A binder for this site on the DUF695 domain-containing protein of Portibacter has to cover a surface rich in aromatic and methionine side chains, spread over helices, strands and loops, while also accommodating the charged groups and backbone hydrogen-bonding partners among them. The binder here is an 88-residue minibinder that faces the target with a helix and a sheet. All structures and binding outcomes below come from computed predictions of the interface, and none is measured.

Target sequence: MLISCTSVFSQSATGTDSSSKVPVTFLISEDDNAYGELVGNTTTSLLDVCDDAMDVAYKKWIYMLADMEEEAEAIGFDIKGLKIWINFFWNSDGSIDHIVYYPKPNSKNIEYKDFTKFLDHFAETYVLDVKAESSFAHYGSASFPTFVAQMFPERNKE

Starting binder sequence: EVKFDKEDLKFIDKVVEEVKKDLEDINKTKFKLIFFEKKKSKNPKFRNYEAEFEDDDGNVYIVKILLIKTKDDEGKVELFPNVQLIKI

Here is the predicted structure of the unmutated complex.
């Protein structure tokens, strides 16, 4: 029985001065140096934390995106049509440390300042259902709507 | 009971090409595909793939792709890719 995912230790706890002012959420083109530092300091992936079980890692990923989609709807923020590359950085307890994103060319045009504010809001309270020995990250694609009900109909009854 | 077929191979090729283009745009350098393989999947409803790209600076990126093929309530078949990027 796997209670938590096993991970490789990362020695990223030094907290460099150059990264002390990294925004929680940002569009990748706004701060290339901050992005590079986050990537360099986080060597454990969500897949590693999930013991290289890609279906488990993907399910956690899409369930989080579906939760995000539900939160956007609850506050009246329309994200349907967004298509992005999005990199989540989590603390070992599953809380969100940083979110960095890059819109795809075919994504719906919105004010990305508004999307950044939304992601900041989401990051304040969301905790991924994962416990790890270190911080971890996932860089994946995201499209809204998620269509999670079609892929994982079992989600909506827990 | 949705099964994978030959047209799904065209879809994965398209996904790989889109990832390459996105990586080139994000990183402002050229990428080339140096490795591509279908991986074993424990779940028969999924297909797992791995691609490796190399940029002009010699950095290697592993891309893991999970395809899910399903039907909606109207019987329309769709493929959903999940793409994960790992920088080495």
């Amino acid at each position: 029985m796997l209670i938590s995912c096993t991970s490789v230790f990362s020695q990223s706890a030094t907290g460099t001065d150059s990264s002390s002012k990294v925004p929680v959420t940002f569009l990748i083109s706004e701060d290339d140096n901050a992005y590079g530092e986050l990537v360099g300091n986080t060597t454990t992936s969500l897949l590693d934390v999930c013991d290289d079980a890609m279906d488990v890692a993907y399910k956690k990923w899409i369930y989080m995106l579906a939760d995000m989609e539900e939160e956007a709807e609850a506050i009246g923020f329309d994200i349907k049509g967004l298509k992005i590359w999005i990199n989540f950085f989590w603390n070992s307890d599953g809380s969100i440390d940083h979110i960095v994103y890059y819109p795809k060319p075919n994504s719906k045009n919105i004010e990305y300042k508004d999307f950044t504010k939304f992601l900041d809001h989401f990051a304040e309270t969301y905790v991924l259902d994962v416990k790890a020995e270190s911080s971890f990250a996932h860089y994946g694609s995201a499209s809204f709507p998620t269509f999670v009900a079609q892929m994982f109909p079992e989600r909506n009854k827990e | 009971e949705v099964k994978f077929d030959k047209e799904d191979l065209k879809f994965i090729d398209k996904v790989v090409e889109e990832v390459k283009k996105d990586l080139e745009d994000i990183n402002k350098t050229k990428f080339k595909l140096i490795f591509f393989e279908k991986k074993k999947s424990k779940n028969p409803k999924f297909r797992n793939y791995e691609a490796e790209f190399e940029d002009d600076d010699g950095n290697v990126y592993i891309v893991k792709i999970l395809l899910i093929k399903t039907k909606d309530d109207e019987g329309k078949v769709e493929l959903f890719p999940n793409v994960q990027l790992i920088k080495i």

In the starting model, the binder's first helix lies against target Trp85 and Tyr102, and its fourth strand pairs with the target backbone at Tyr139 and Ser141. Side chains from its sheet reach target Leu47, Met54, Tyr58, Phe147, Met151 and Phe152. Each candidate carries replacements in the binder and is made from, and compared with, the best design so far.

Variant p.Ile26Lys with p.Ile65Val is predicted to behave as a severely compromised binder. Binder Ile26, in the first helix, rests against target Trp85 and Tyr102, whereas Ile65, in the third strand, only grazes target Met54. The candidate cannot be placed reliably on the target, so its new contacts are unknown. Putting a charge against the aromatic rings is a plausible cause, but the two replacements are not separated. Neither is kept.

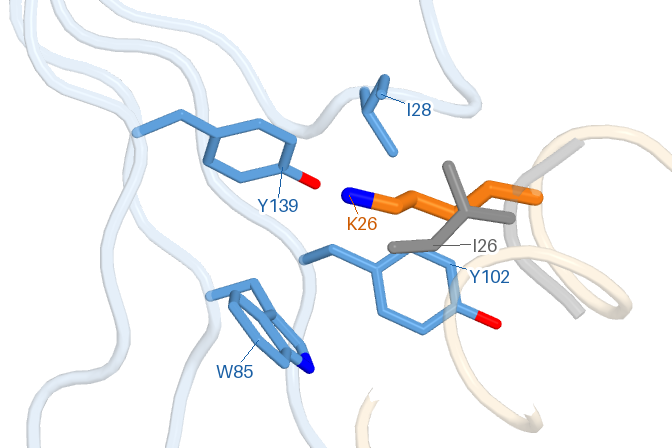
The p.Ile26Lys site, with the variant laid onto the earlier pose, showing the old side chain in gray, the new one in orange and target Ile28, Trp85, Tyr102 and Tyr139 in blue. Only one of the repeated predictions is pictured each time, with dashes for its possible hydrogen bonds; a bond that most other predictions lack is treated as absent in the text.

Judged against the best design so far, the p.Ile68Met variant's predicted hold on the target is neither firmer nor looser. In the third strand, binder Ile68 touches target Tyr58, Met151 and Phe152, of which methionine retains only Met151. The position seems to accept another nonpolar side chain despite the narrower contact. Ile68 stays.

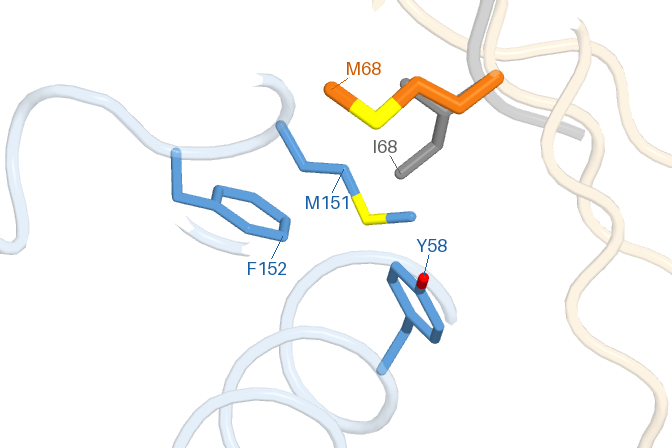
The p.Ile68Met site with target Tyr58, Met151 and Phe152.

For p.Ile26Met with p.Lys64Arg, predicted binding is stronger than that of the best design so far. Binder Met26 keeps the isoleucine's contacts with target Trp85 and Tyr102, as suits a flexible, nonpolar side chain. In the third strand, Arg64 lies against target Met54, where lysine touched Leu47. Binder Asp22 gains a salt bridge to target Lys104 and binder Val83 a hydrogen bond to target Ser141, while binder Val19 leaves target Trp85. The gain cannot be assigned to either replacement alone, and both are carried forward.

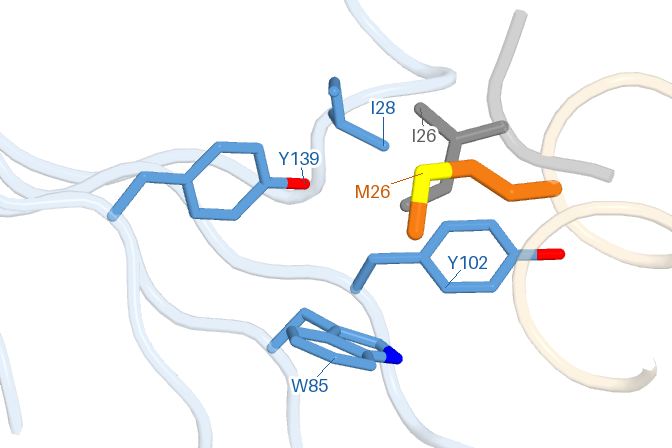
The p.Ile26Met site with target Ile28, Trp85, Tyr102 and Tyr139.

Variant p.Arg64Gln behaves in the model as a compromised binder. Glutamine still touches target Met54, but contacts fail elsewhere: binder Lys45 loses its hydrogen bond to the backbone of target Met151, binder Phe46 leaves target Phe152, and the newly gained bond to target Ser141 disappears. Arginine's length or charge may help to seat the sheet, and it is retained.

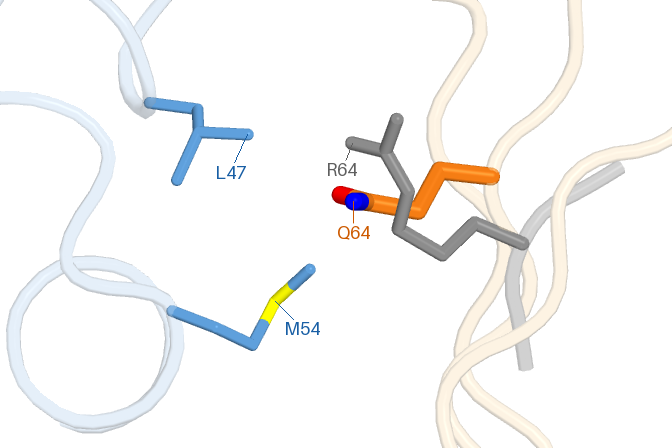
The p.Arg64Gln site with target Leu47 and Met54.

With p.Phe46Ile, the computed hold on the target is looser than that of the best design so far. Binder Phe46, in the second strand, lies against target Asp55 and Phe152, whereas isoleucine makes no lasting contact. The binder shifts, and its Lys45 loses the bond to the backbone of target Met151. The shorter, branched side chain probably cannot span the gap that the ring fills. Phe46 stays.

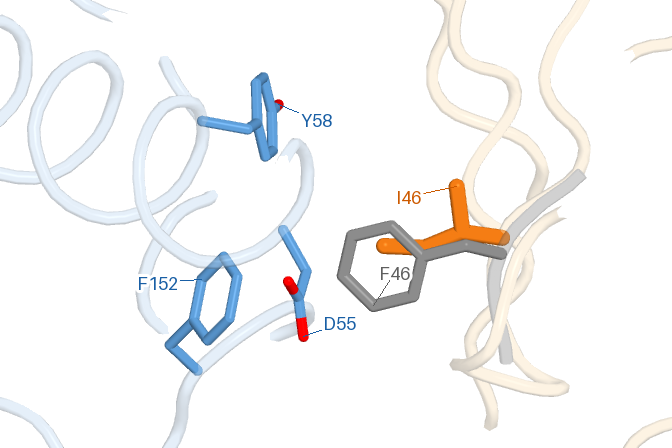
The p.Phe46Ile site with target Asp55, Tyr58 and Phe152.

The p.Phe80Tyr candidate's predicted binding is weaker than that of the best design so far. In the fourth strand, binder Phe80 contacts target Phe147, Gln150 and Met151, and tyrosine keeps all but Gln150. Binder Thr70 trades its contact with target Met151 for a hydrogen bond to the backbone of target Gln150. The added hydroxyl may be awkward to accommodate in this largely nonpolar patch, and the replacement is dropped.

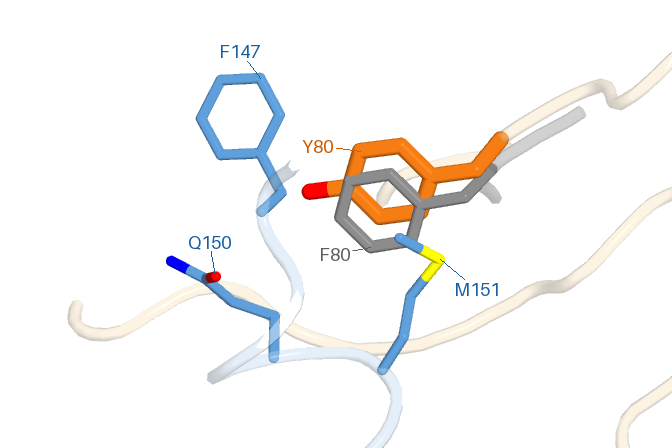
The p.Phe80Tyr site with target Phe147, Gln150 and Met151.

Variant p.Asp25Phe is modelled as a compromised binder. From the first helix, binder Asp25 hydrogen-bonds to target Tyr102, including through backbone, and touches target Pro105. Phenylalanine rests on both residues but makes no hydrogen bonds. Added nonpolar surface apparently does not repay the lost polar pairing, so Asp25 stays.

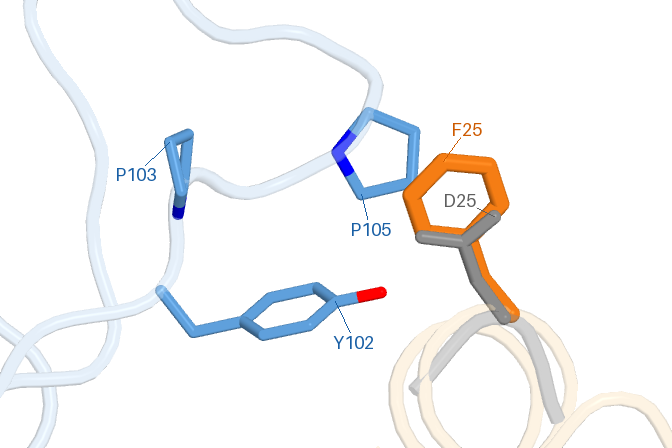
The p.Asp25Phe site with target Tyr102, Pro103 and Pro105.

Set against the best design so far, p.Asp22Leu has an essentially unchanged predicted hold on the target. Binder Asp22, also in the first helix, forms a hydrogen bond to target Trp85 and a salt bridge to Lys104. Leucine gives these up and lies against target Trp85 and Tyr139. The pose moves: binder Met26 leaves both its aromatic partners, binder Phe46 exchanges target Phe152 for Tyr58 and Met151, and binder Lys45 settles against target Met151. Gains and losses appear to cancel, and Asp22 is retained.

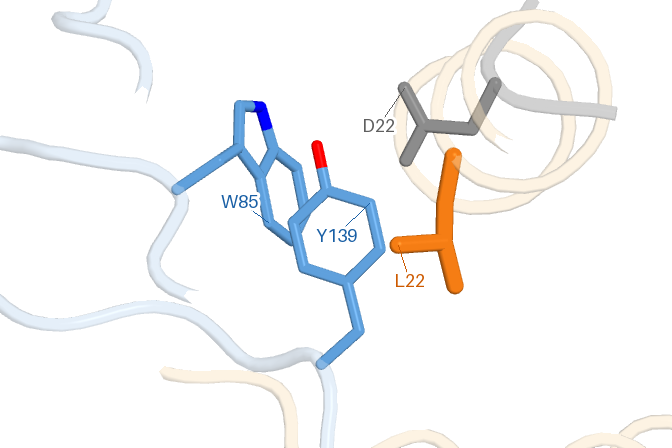
The p.Asp22Leu site with target Trp85 and Tyr139, the old binder laid onto the new pose.

For p.Gln84Glu, computed binding is stronger than that of the best design so far. Both side chains at this fourth-strand position touch target His138, and the only new contact is a hydrogen bond from binder Glu78 to target Gln150. A carboxylate may suit the neighboring histidine better than an amide does, although no salt bridge is seen and the local contacts do not explain the gain. Glu84 is carried forward.

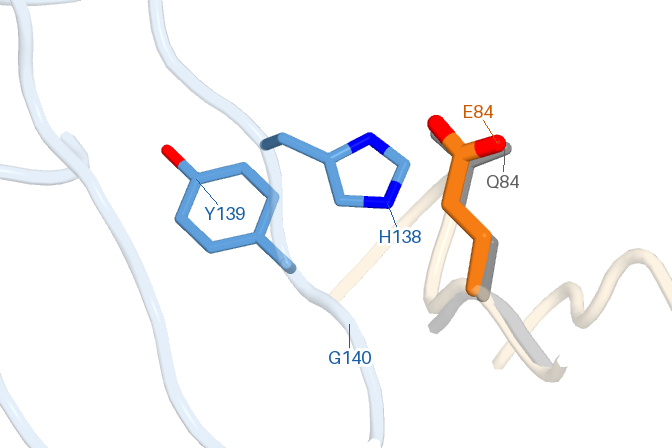
The p.Gln84Glu site with target His138, Tyr139 and Gly140.

Variant p.Asn82Ile is predicted to behave as a greatly improved binder. Binder Asn82, in the fourth strand, touches target Tyr58 and hydrogen-bonds to Trp61. Isoleucine forfeits that bond but nestles among target Tyr58, Ile62, Met151 and Phe152. Binder Glu84 now touches and hydrogen-bonds to target Tyr58, and binder Leu66 reaches target Asp55. In exchange, binder Ile68 leaves target Tyr58, and the bonds that binder Glu78 and Val83 had gained are lost. The likely explanation is that a branched hydrocarbon fills a hydrophobic pocket in which an amide is costly to bury. Ile82 is carried forward.

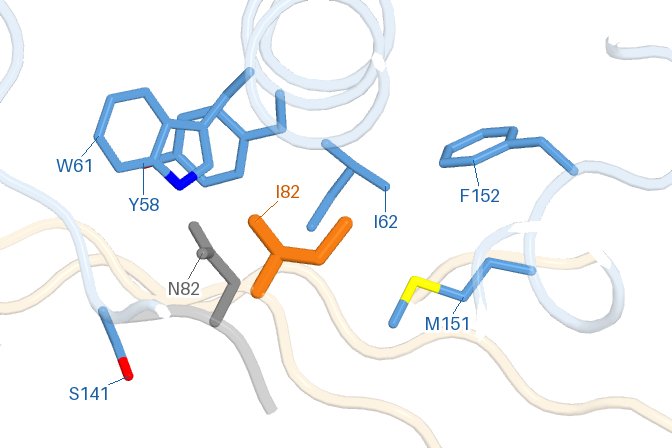
The p.Asn82Ile site with target Tyr58, Trp61, Ile62, Ser141, Met151 and Phe152.

Judged against the best design so far, the p.Glu50Ile variant's expected hold is neither firmer nor looser. Neither side chain at this second-strand position engages the target consistently, which probably makes the change in polarity unimportant. Binder Leu66 loses contact with target Met54 and Asp55 at no evident cost. Glu50 stays.

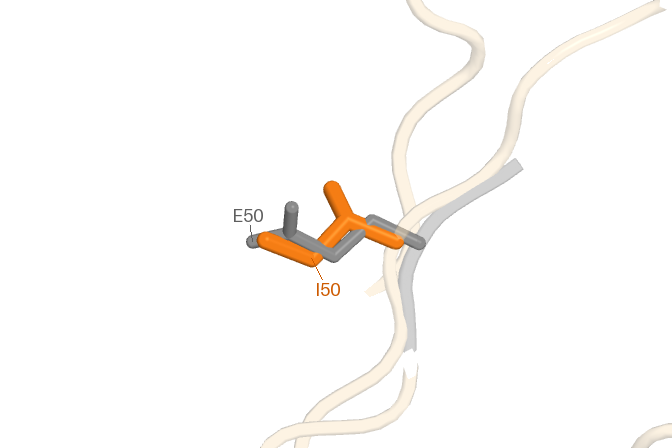
The p.Glu50Ile site, with no target residue close enough to be drawn.

Predicted binding of the p.Asp22Glu candidate is on par with that of the best design so far. Glutamate keeps the hydrogen bond to target Trp85 and, though no longer resting against that ring, forms a salt bridge to target Lys104, which the aspartate in this background only touches. Since leucine is also tolerated here, the salt bridge seems to offer little net advantage. Asp22 remains.

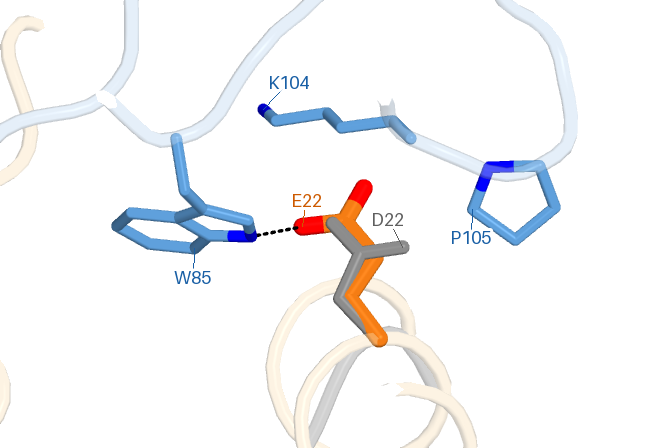
The p.Asp22Glu site with target Trp85, Lys104 and Pro105.

Variant p.Ser41Val with p.Glu78Ser is modelled as a binder equivalent to the best design so far. Binder position 41 lies in a loop with no persistent target contact, and position 78, in the fourth strand, only brushes target Gln150 with either side chain. Binder Arg64 loses its contact with target Leu47, and binder Leu66 its contact with target Asp55. Both replacements appear too peripheral to matter, and neither is kept.

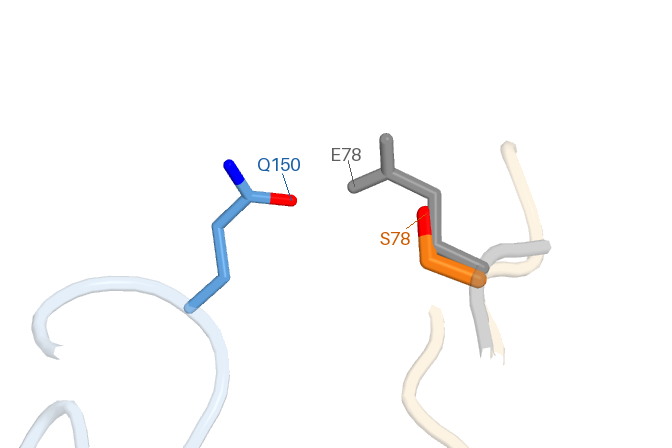
The p.Glu78Ser site with target Gln150.

With p.Arg64Gln and p.Thr70Lys together, the predicted hold is far looser than that of the best design so far. Before the change, binder Arg64 rests on target Leu47 and binder Thr70, in the same strand, grazes target Gln150. Afterwards no dependable binding arrangement emerges. Gln64 alone is unfavorable in an earlier background, and a long, charged side chain at position 70 may add to the damage, but Lys70 is not tested alone. Both are discarded.

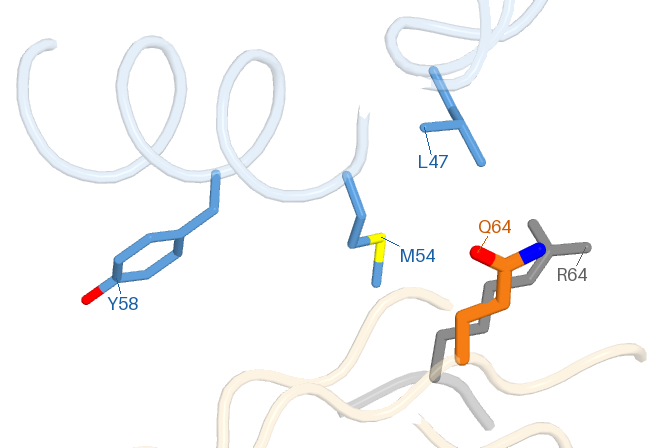
The p.Arg64Gln site with target Leu47, Met54 and Tyr58.

For the reversion p.Glu84Gln, modelled binding is weaker than that of the best design so far. Glutamine preserves the hydrogen bond to target Tyr58 and the contacts with Tyr58 and His138, yet binder Leu66 leaves target Met54 and Asp55, and binder Ile82 leaves target Ile62. Glutamate is thus preferred in two backgrounds with no difference in its own partners, which suggests that the charge matters. Glu84 stays.

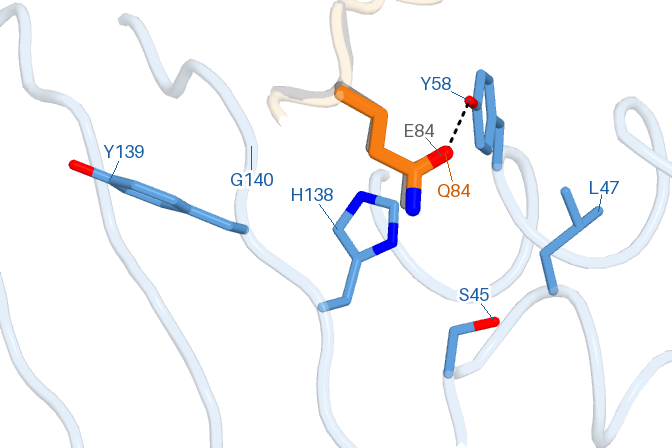
The p.Glu84Gln site with target Leu47, Tyr58, His138, Tyr139 and Gly140.

Variant p.Leu85Lys is predicted to be a severely compromised binder. In the fourth strand, binder Leu85 lies against target Trp85 and Tyr139 and pairs backbone to backbone with the latter. Lysine retains only its contact with Tyr139, and the binder moves. Binder Arg64 gains a salt bridge to target Asp52 and binder Ile68 trades target Phe152 for Tyr58, while binder Asn48 and Leu66 lose target Met54 and Asp55, respectively. A charge among these rings probably unseats the strand pairing. Leu85 is retained.

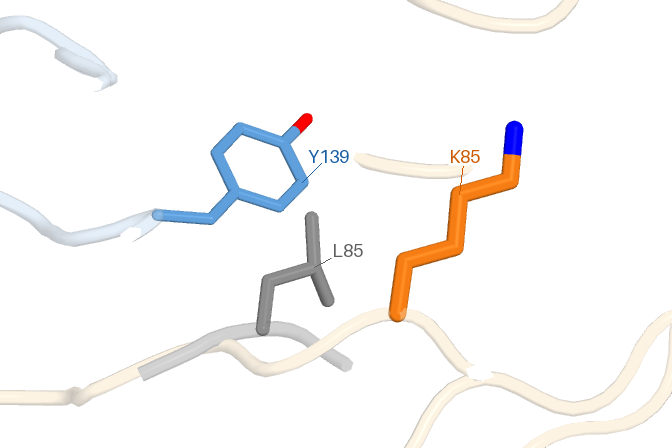
The p.Leu85Lys site with target Tyr139, the old binder laid onto the new pose.

Relative to the best design so far, p.Glu7Lys with p.Asp56Glu leaves the computed hold on the target about the same. Binder position 7, in the first helix, and position 56, in a loop, make no sustained target contact before or after, which is consistent with even a charge reversal having little effect. Neither replacement is kept.

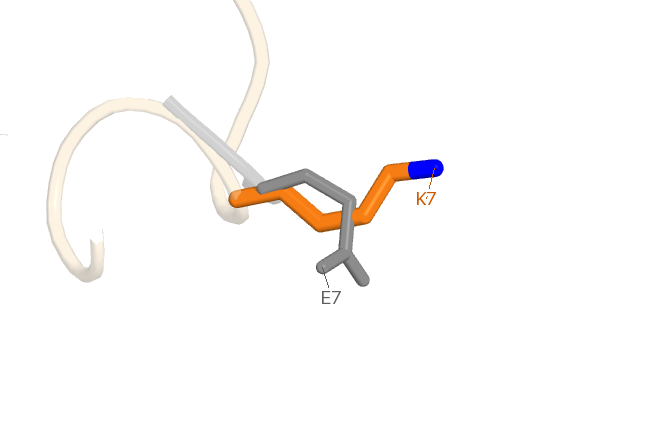
The p.Glu7Lys site, with no target residue close enough to be drawn.

The best design overall carries p.Ile26Met, p.Lys64Arg, p.Asn82Ile and p.Gln84Glu. Its interface is modelled with confidence, and it is predicted to bind far better than the starting design.

Final binder sequence: EVKFDKEDLKFIDKVVEEVKKDLEDMNKTKFKLIFFEKKKSKNPKFRNYEAEFEDDDGNVYIVRILLIKTKDDEGKVELFPIVELIKI

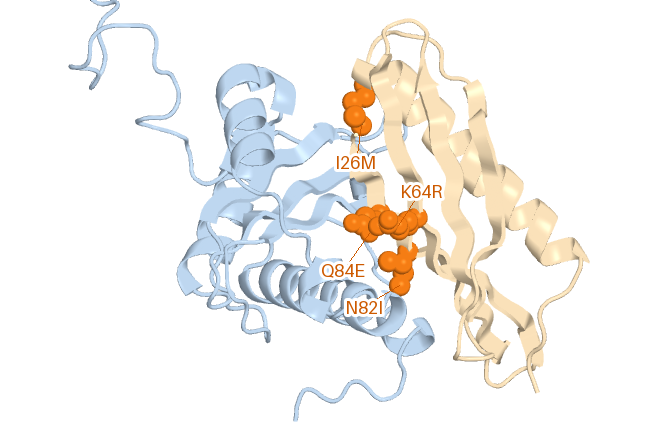
The whole final complex, with the target in pale blue, the binder in pale orange and the side chains that differ from the start as orange spheres.

The predictions favor a binder whose fourth strand pairs with the target backbone at Tyr139 and Ser141 and presents nonpolar side chains to the surrounding surface. Binder position 82 is best served by isoleucine in the pocket of target Tyr58, Ile62, Met151 and Phe152, position 85 by leucine against target Trp85 and Tyr139, and positions 46 and 80 by phenylalanine beside target Phe152 and Phe147, respectively. Nonpolar residues also suit binder positions 26 and 68. The favored polar residues are Asp25, which hydrogen-bonds to target Tyr102, Glu84 beside target Tyr58 and His138, and Arg64 near target Leu47 and Met54. Binder position 22 accepts either acid or leucine, and the replacements tried away from the interface bring no gain.

The predictions disfavor lysine at binder position 85, asparagine at 82, glutamine at 64 or 84, isoleucine at 46, tyrosine at 80 and phenylalanine at 25. Lysine at 26 or 70 also warrants caution, although each is seen only alongside another replacement.